# Fitting an antibody to a PilZ domain-containing protein

How can an antibody grip a surface where opposite charges sit side by side? This site on a PilZ domain-containing protein from Desulfobacterales mixes lysines, acids and nonpolar side chains along a helix, with strands and loops nearby. A charge that suits one residue may repel its neighbor, and burying any charge costs it favorable contact with water.

Target: MIENKRKHFRLNSLNLSHVGVYENDLLVRQGMGRTLNVSESGILLETNFPINHKSNVLLSIGLEEDLVDIKGNIVHTILAGKDKYKTGLKINNITKPGLEIVKGYISDFTSKIN

Starting antibody Fv: VH: EVQLQESGAELMKPGASVKISCKATGYTFTKDSAEWIKQRPGHSLEWIGEIDLALGSTYYNEKVKGKVTFTADASSNTAYMQLSSLTSEDSAVYYCARTNRTNFYWGQGTTLTVSS VL: DIELTQSPATLSVTPGDSVSLSCRASQSISKHLHWYQQKSHESPRLLIKYASTLESGIPSRFSGSGSGTDFTLSINSVETEDFGVYFCQQYNQYPDTFGGGTKLDIK

Modelled complex:
């Protein structure tokens, strides 16, 4: 059940998120992205649009009735195929709920290896 | 039915150490955190820290750094908090909680009294 | 650490009154705030999670609202079993913090 009227994305998996790109605290671009790799300090993100190296990225993930945000700084961006960009993010400010999402990702990856 | 049972009341001398337990029944050890909260008489609640039961990661309030240690035993579904070098400032009720996005369970509290 | 300031410190009311309790955060915590009720010599009881979601088993006269820094717990038509101390808790970032509480007394 969705009770929240603010824009938020309910995702079936943790690998799909809304991506907000900010410059000087202003939203300059948004879209959907896919998380390719995650650690407690960094995320590898795939989008179909480039992200400016000087930008900050906000990943927004819907989790049941919550909307959880993860902020990151760009470390690098590369063109990785036709209209595919891979961006390395350093997590620079993470909420406790955001960290729970990251830990869930790490835990799920560990379970699949075993 | 889910129940959290904490260890019983403790009367301790300054300088000693104590280990408080928090056993869950009716609930399988999962991707929950076990959290610990302190409440001195007439005071508000103070978050001590937590242990992620799946990953073993621990997070401590800086105010208790070096005083507390969290552990857990999955086979007995029990979380532990050890307090060392006890002083009268450690006299309080200590609550454990098992929490995630859908489960919020609190223990009954463990009263710790530290007296000379 | 994020400071939570609850007001008023004490409220004296007659059963049947409606009340609002305030919790203000020193910085934005989104909606990452819980409300608890604590009666003398008991564990805290979760009332509201995520600022506005009523916990299962809690009477519908309780409701929560707010986002960012300003949050409100409302009790519509207070009953005698509602007296006690009410705490807010933020879980937006470590360390979790609690407000100082609002004591709800029966007039």

All structures and outcomes here come from computation, not from laboratory measurement. Numbering is sequential along each chain, and antibody residues are marked heavy or light. Each trial modifies the best design so far and is compared with it; substitutions carry forward only where stated.

## Trial 1: heavy T102R and light Y94E

Heavy T102 grazes target E64, and light Y94 rests against target K96. What happens when both become charged?

Prediction: Binding is predicted to be weaker. The variant cannot be placed reliably, so its contacts are unknown. Glutamate may be a poor replacement for a ring lying along the lysine.

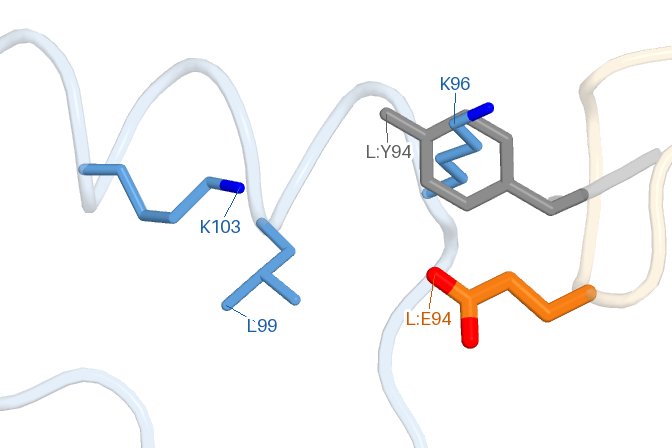
Light Y94E near target K96, L99 and K103, with the old side chain gray, the new one orange and target residues blue. These views use one predicted model apiece and draw its polar contacts as dashes; the text counts only contacts that most of the models share.

## Trial 2: light Y50F/D96Y

Light Y50 touches target D66 and hydrogen-bonds to the target L67 backbone, while light D96 forms a salt bridge with target K96. How do phenylalanine and tyrosine compare?

Prediction: Predicted binding weakens, and no dependable complex emerges. Losing either the hydroxyl or the charge could be responsible.

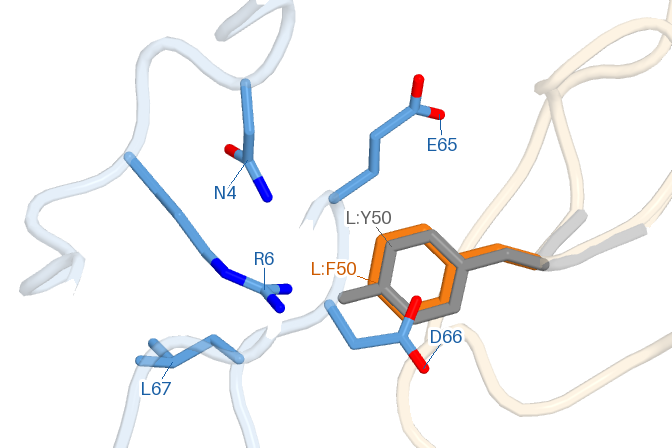
Light Y50F, overlaid on the earlier pose, near target E65, D66 and L67.

## Trial 3: heavy E50F

Heavy E50, in CDR-H2, pairs with the charge of target K96. What does an aromatic ring do here?

Prediction: The result is weaker predicted binding, with an uncertain placement. The acid probably matters, although the ring's bulk could also interfere.

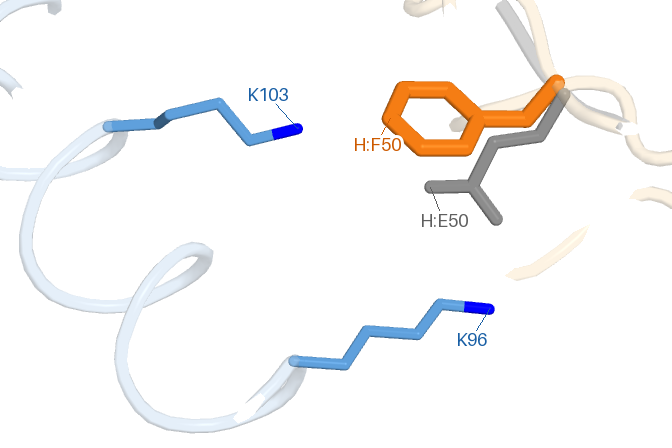
Heavy E50F, overlaid on the earlier pose, near target K96 and K103.

## Trial 4: heavy D52E and light Y94E

Heavy D52 makes a salt bridge with target K103, and light Y94 lies against target K96. Does glutamate suit these positions?

Prediction: Modelled binding is weaker, and the contacts cannot be trusted. Light Y94E, shared with trial 1, is a suspect, but neither trial isolates it.

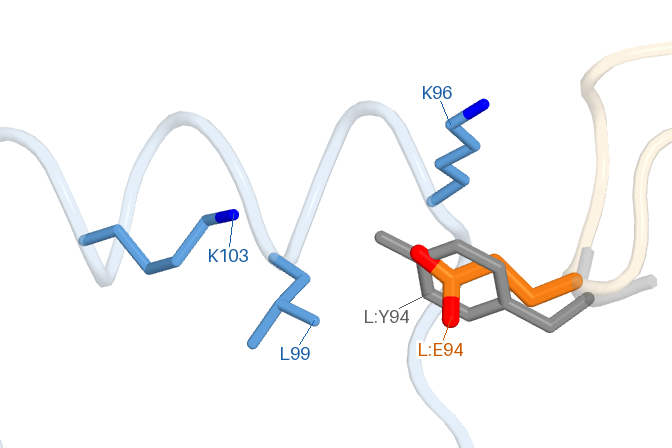
Light Y94E, overlaid on the earlier pose, near target K96, L99 and K103.

## Trial 5: heavy R101K and light T53K

Heavy R101, in CDR-H3, touches target L63 and pairs with target D66. Light T53 only brushes target E65. What do lysines change?

Prediction: Predicted binding is about the same. Heavy K101 still touches target L63, while light K53 takes over the bridge to target D66. The loss and gain plausibly cancel, and neither substitution is kept.

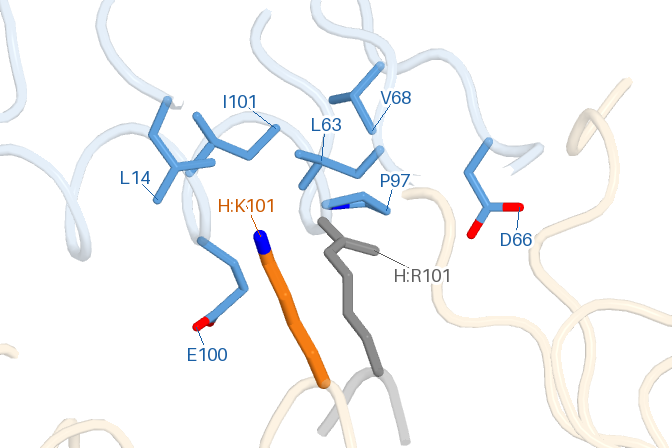
Heavy R101K among target residues including L63, D66 and E100.

## Trial 6: light Y91D/N92L

In CDR-L3, light Y91 sits against target P97, and light N92 shares a backbone-to-backbone hydrogen bond with target K96. How do aspartate and leucine fare?

Prediction: The pair gives weaker predicted binding and no reliable structure. A backbone bond needs no particular side chain, so losing the ring against proline seems the likelier cause.

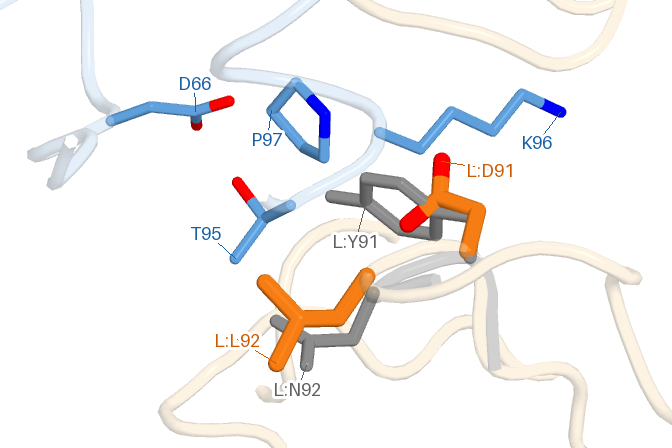
Light Y91D/N92L, overlaid on the earlier pose, near target T95, K96 and P97.

## Trial 7: heavy L55E and light Q93R

Heavy L55 leans on target K103, while light Q93 hardly reaches target K96. What follows from adding an acid and a base?

Prediction: Predicted binding is stronger, and both substitutions carry forward. Light R93 lies against target N93 and T95, hydrogen-bonding to the target N93 side chain and the backbone of target N93 and I94. Arginine's reach and hydrogen-bond donors probably suit this stretch.

Heavy E55 bridges to target K103 but sits near the like charge of target E40, so its contribution is unclear. The antibody shifts, pairing heavy R98 with target E100 and separating heavy K31 from target D108.

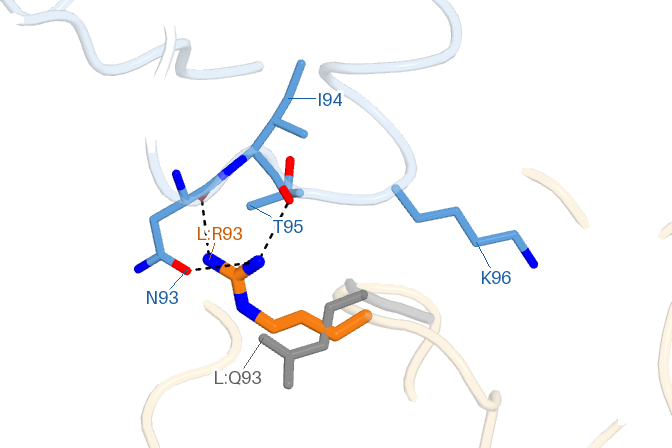
Light Q93R beside target N93, I94, T95 and K96.

## Trial 8: light H32N

Light H32, in CDR-L1, rests on target P97. What is the effect of a smaller amide?

Prediction: Computed binding becomes weaker. Light N32 still touches the proline, but the antibody moves. Heavy K31 regains target D108, and heavy R101 trades target L63 for target E100, while heavy R98 loses its bridge and light Y50 leaves target D66. The histidine ring may help set the antibody's orientation.

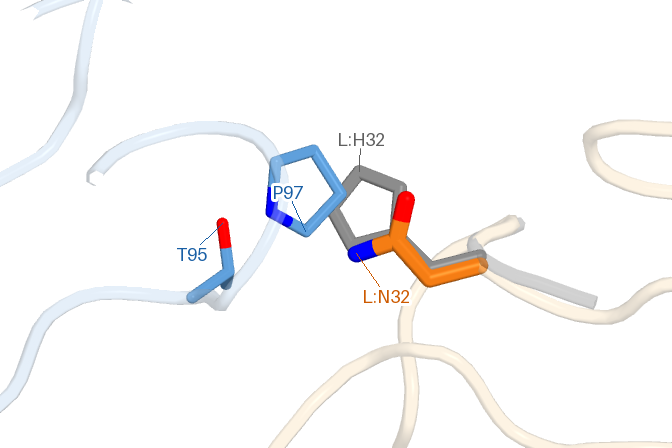
Light H32N near target T95 and P97, with the old binder overlaid on the new pose.

## Trial 9: heavy D52Y and light Y94L

Heavy D52 pairs with target K103, and light Y94 flanks target K96. What if the first gains a ring and the second loses one?

Prediction: Weaker binding is predicted. Heavy Y52 touches target K103 without a salt bridge, light L94 still meets target K96, and heavy E50 comes near the like charge of target E100. These contacts do not reveal which substitution is responsible.

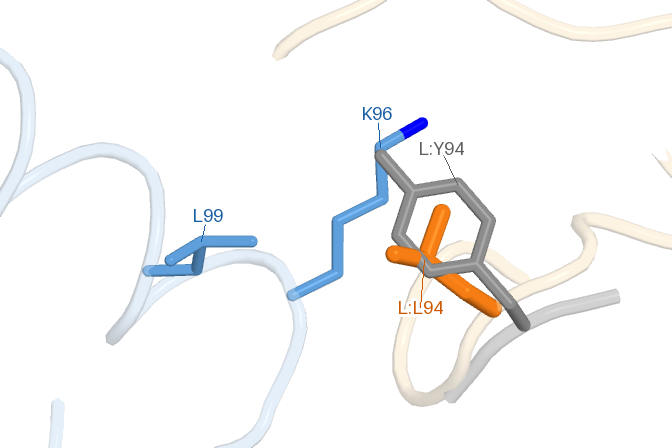
Light Y94L beside target K96 and L99.

## Trial 10: light R93L

Light R93 hydrogen-bonds to target N93 and I94 and lies along target T95. How does a nonpolar side chain compare?

Prediction: Predicted binding is far weaker, with no trustworthy placement. Leucine is shorter and its side chain cannot hydrogen-bond, which suggests that arginine's polar reach is important.

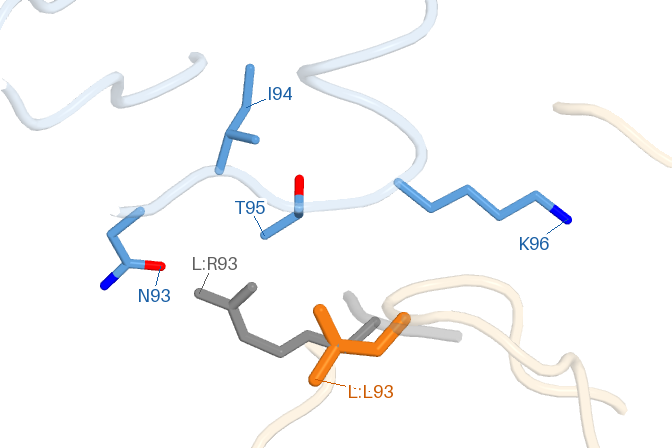
Light R93L beside target N93, I94, T95 and K96.

## Trial 11: heavy D52F and light Y50W

Heavy D52 bridges to target K103. Light Y50 covers target E65, D66 and L67, hydrogen-bonding to the last one's backbone. What do bulkier aromatic residues bring?

Prediction: Modelled binding is stronger, and both substitutions are kept. Heavy F52 rests against target K103, while light W50 covers target E65 and D66 without the hydrogen bond. Light K31 gains a bridge to target E65 and heavy Y59 meets target L99, although heavy E50 nears target E100.

Covering the lysine's hydrocarbon stem may repay the lost charge pair, but neither substitution can be credited alone. The similar ring in trial 9 came with a different partner substitution.

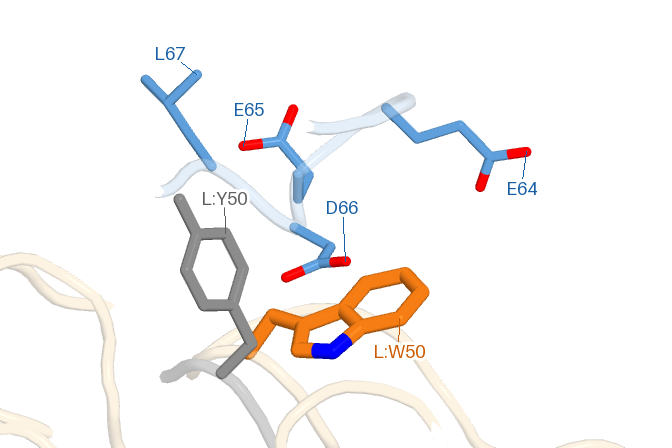
Light Y50W beside target E64, E65, D66 and L67.

## Trial 12: light Y91S/D96N

Light Y91 contacts target P97, and light D96 pairs with target K96. What happens with small, neutral, polar residues?

Prediction: Far weaker binding is expected, and the complex cannot be modelled with confidence. Removing the ring from the proline and a countercharge from the lysine could each contribute.

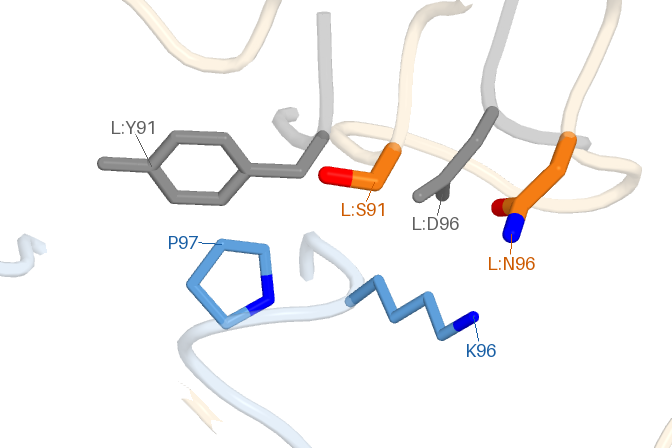
Light Y91S/D96N beside target K96 and P97.

## Trial 13: light Y94L

Light Y94 lies alongside target K96. What does leucine do on its own?

Prediction: It makes predicted binding weaker. Light L94 keeps the lysine contact; elsewhere, light K31 loses its bridge to target E65 and heavy R101 regains target L63. Tyrosine may fit the lysine more closely, so this substitution could also explain trial 9.

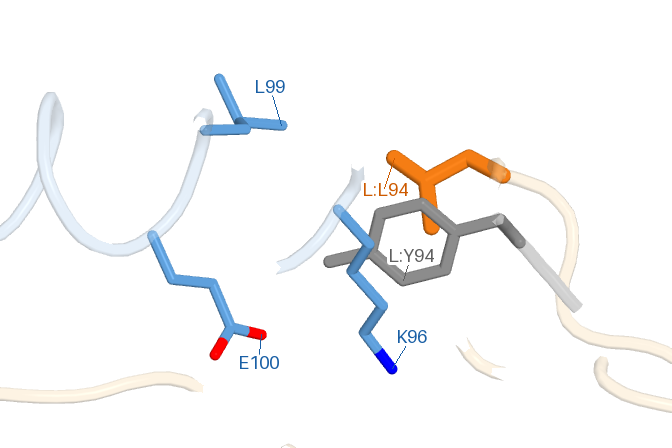
Light Y94L near target K96, L99 and E100.

## Trial 14: heavy F52I and light Y94F

Heavy F52 touches target K103, and light Y94 touches target K96. What comes of a branched side chain at the first and no hydroxyl at the second?

Prediction: Computed binding is far weaker, leaving no credible pose. Nonpolar character alone seems insufficient: the heavy-chain ring, the light-chain hydroxyl or both may matter.

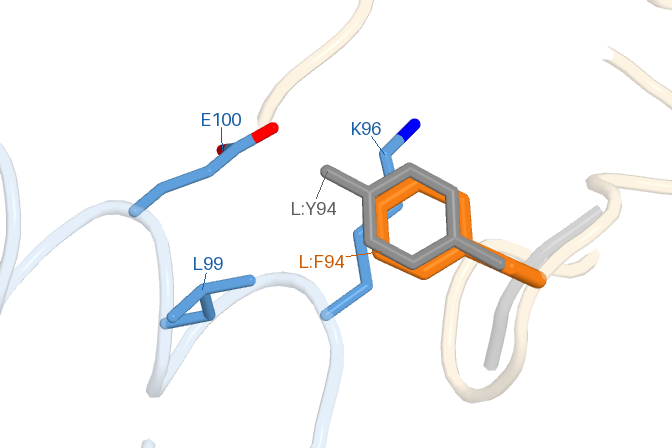
Light Y94F, overlaid on the earlier pose, near target K96, L99 and E100.

## Trial 15: heavy E55L

Heavy E55 forms a salt bridge with target K103. How does the original leucine compare in this setting?

Prediction: Stronger binding is predicted, and leucine carries forward. It nestles against target K103, I106 and S107. As the antibody shifts, heavy E50 gains a bridge to target K96, and heavy R98 leaves that lysine's like charge but loses target E100.

This helical patch apparently favors nonpolar cover over another charge pair. That also points to light Q93R as the source of the gain in trial 7, though the surroundings have since changed.

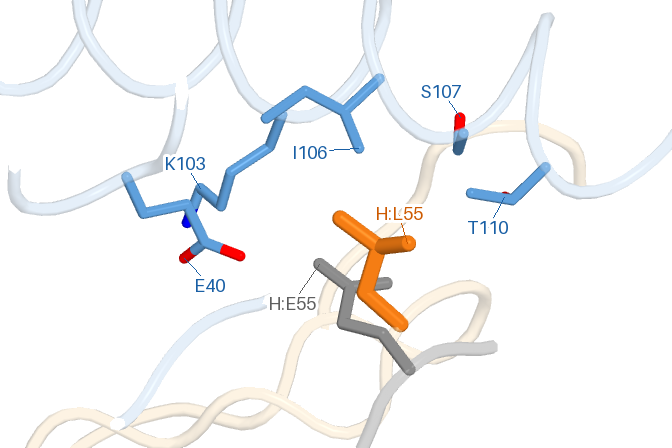
Heavy E55L near target K103, I106 and S107, with the old binder overlaid on the new pose.

## Trial 16: light K31S/W50Y

In the current pose, neither light K31 nor light W50 holds a lasting contact with the target. Do serine and tyrosine make a difference?

Prediction: Predicted binding is essentially unchanged, probably because neither replacement engages the target consistently either. The best design so far stays as it is.

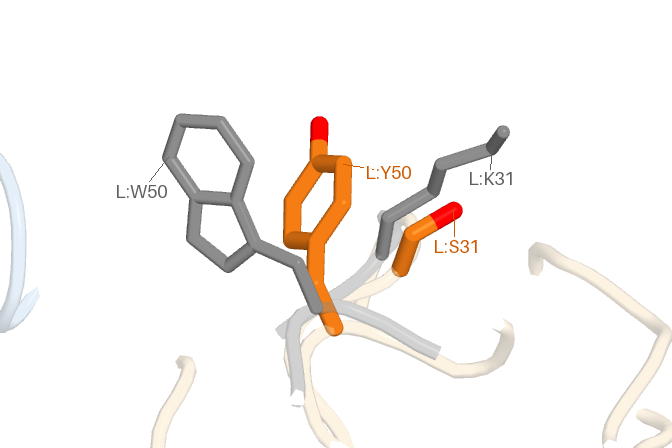
Light K31S/W50Y, with no target residue close enough to be drawn.

## Trial 17: heavy K31T/L55I

Heavy K31 touches target G104 and pairs with target D108, while heavy L55 covers target K103, I106 and S107. How do beta-branched residues fare?

Prediction: Modelled binding is far weaker. Heavy T31 only skims target S107 and D108, and heavy I55 retains just target K103. Heavy E50 also loses its bridge to that lysine. Despite some new contacts elsewhere, the missing charge, the altered branching or both probably loosen the fit along the helix.

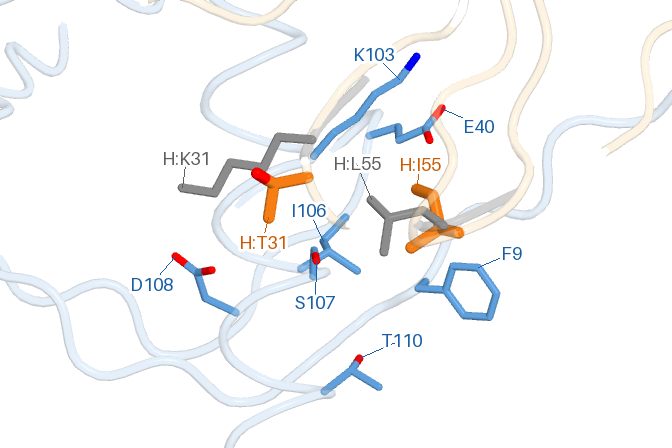
Heavy K31T/L55I near target K103, I106, S107 and D108.

## Trial 18: heavy L55E and light R93Q

Heavy L55 sits against target K103, I106 and S107. Light R93 hydrogen-bonds to target N93 and touches target T95. What do glutamate and glutamine do together?

Prediction: Together they give far weaker predicted binding. Heavy E55 pairs with target K103 but gives up leucine's wider contact, and light Q93 scarcely meets target K96. The pose shifts, and heavy E50 loses its bridges to target K96 and K103. Trials 10 and 15 suggest that both substitutions contribute.

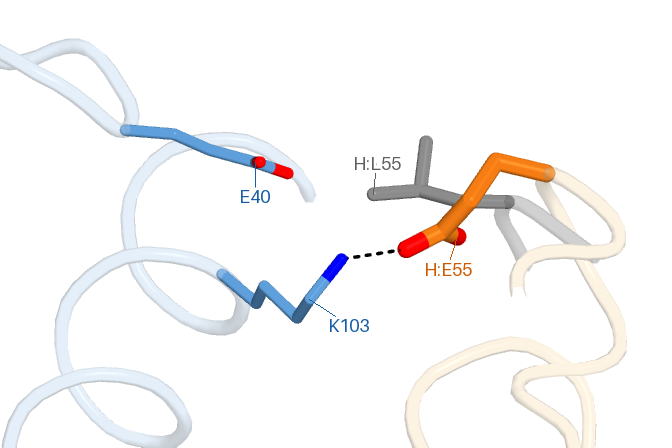
Heavy L55E near target E40 and K103, with the old binder overlaid on the new pose.

## The resulting design

The best design overall comes from trial 15 and differs from the start by heavy D52F and light Y50W/Q93R. Its predicted binding is far stronger than the starting antibody's, with moderate confidence in the modelled interface.

Final antibody Fv: VH: EVQLQESGAELMKPGASVKISCKATGYTFTKDSAEWIKQRPGHSLEWIGEIFLALGSTYYNEKVKGKVTFTADASSNTAYMQLSSLTSEDSAVYYCARTNRTNFYWGQGTTLTVSS VL: DIELTQSPATLSVTPGDSVSLSCRASQSISKHLHWYQQKSHESPRLLIKWASTLESGIPSRFSGSGSGTDFTLSINSVETEDFGVYFCQQYNRYPDTFGGGTKLDIK

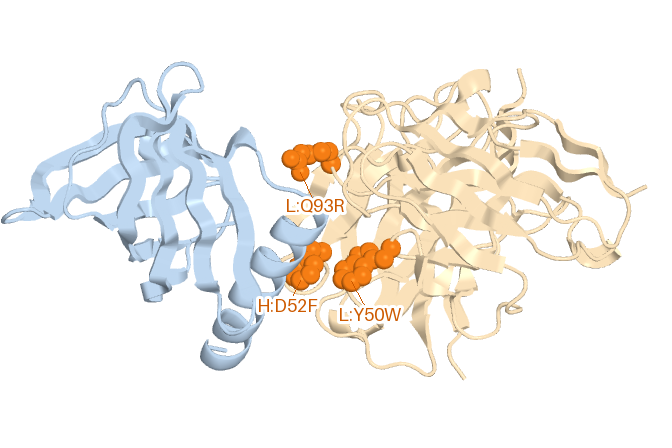
The whole final complex, with the target pale blue, the binder pale orange, and heavy D52F and light Y50W/Q93R as orange spheres.

## What this target wants from a binder

The predictions favor surrounding target K96 with acids at heavy 35, heavy 50 and light 96, plus tyrosine at light 94. They favor the rings of light H32 and Y91 against target P97, and arginine at light 93 reaching target N93 and T95.

Around target K103, I106 and S107, they favor shaped nonpolar contact from heavy L55 and probably heavy F52, with heavy E50 supplying the countercharge. Heavy K31 and R101 provide positive partners for target D108 and D66, respectively. Light 31 and 50 appear tolerant in the final pose.

Single substitutions argue against phenylalanine at heavy 50, glutamate at heavy 55, asparagine at light 32, and leucine at light 93 or 94. Paired substitutions argue, less specifically, against removing the charge at light 96 or heavy 31, losing the ring at light 91, or placing isoleucine at heavy 52 or 55. On this mixed surface, an added salt bridge has to be weighed against the close fit it replaces.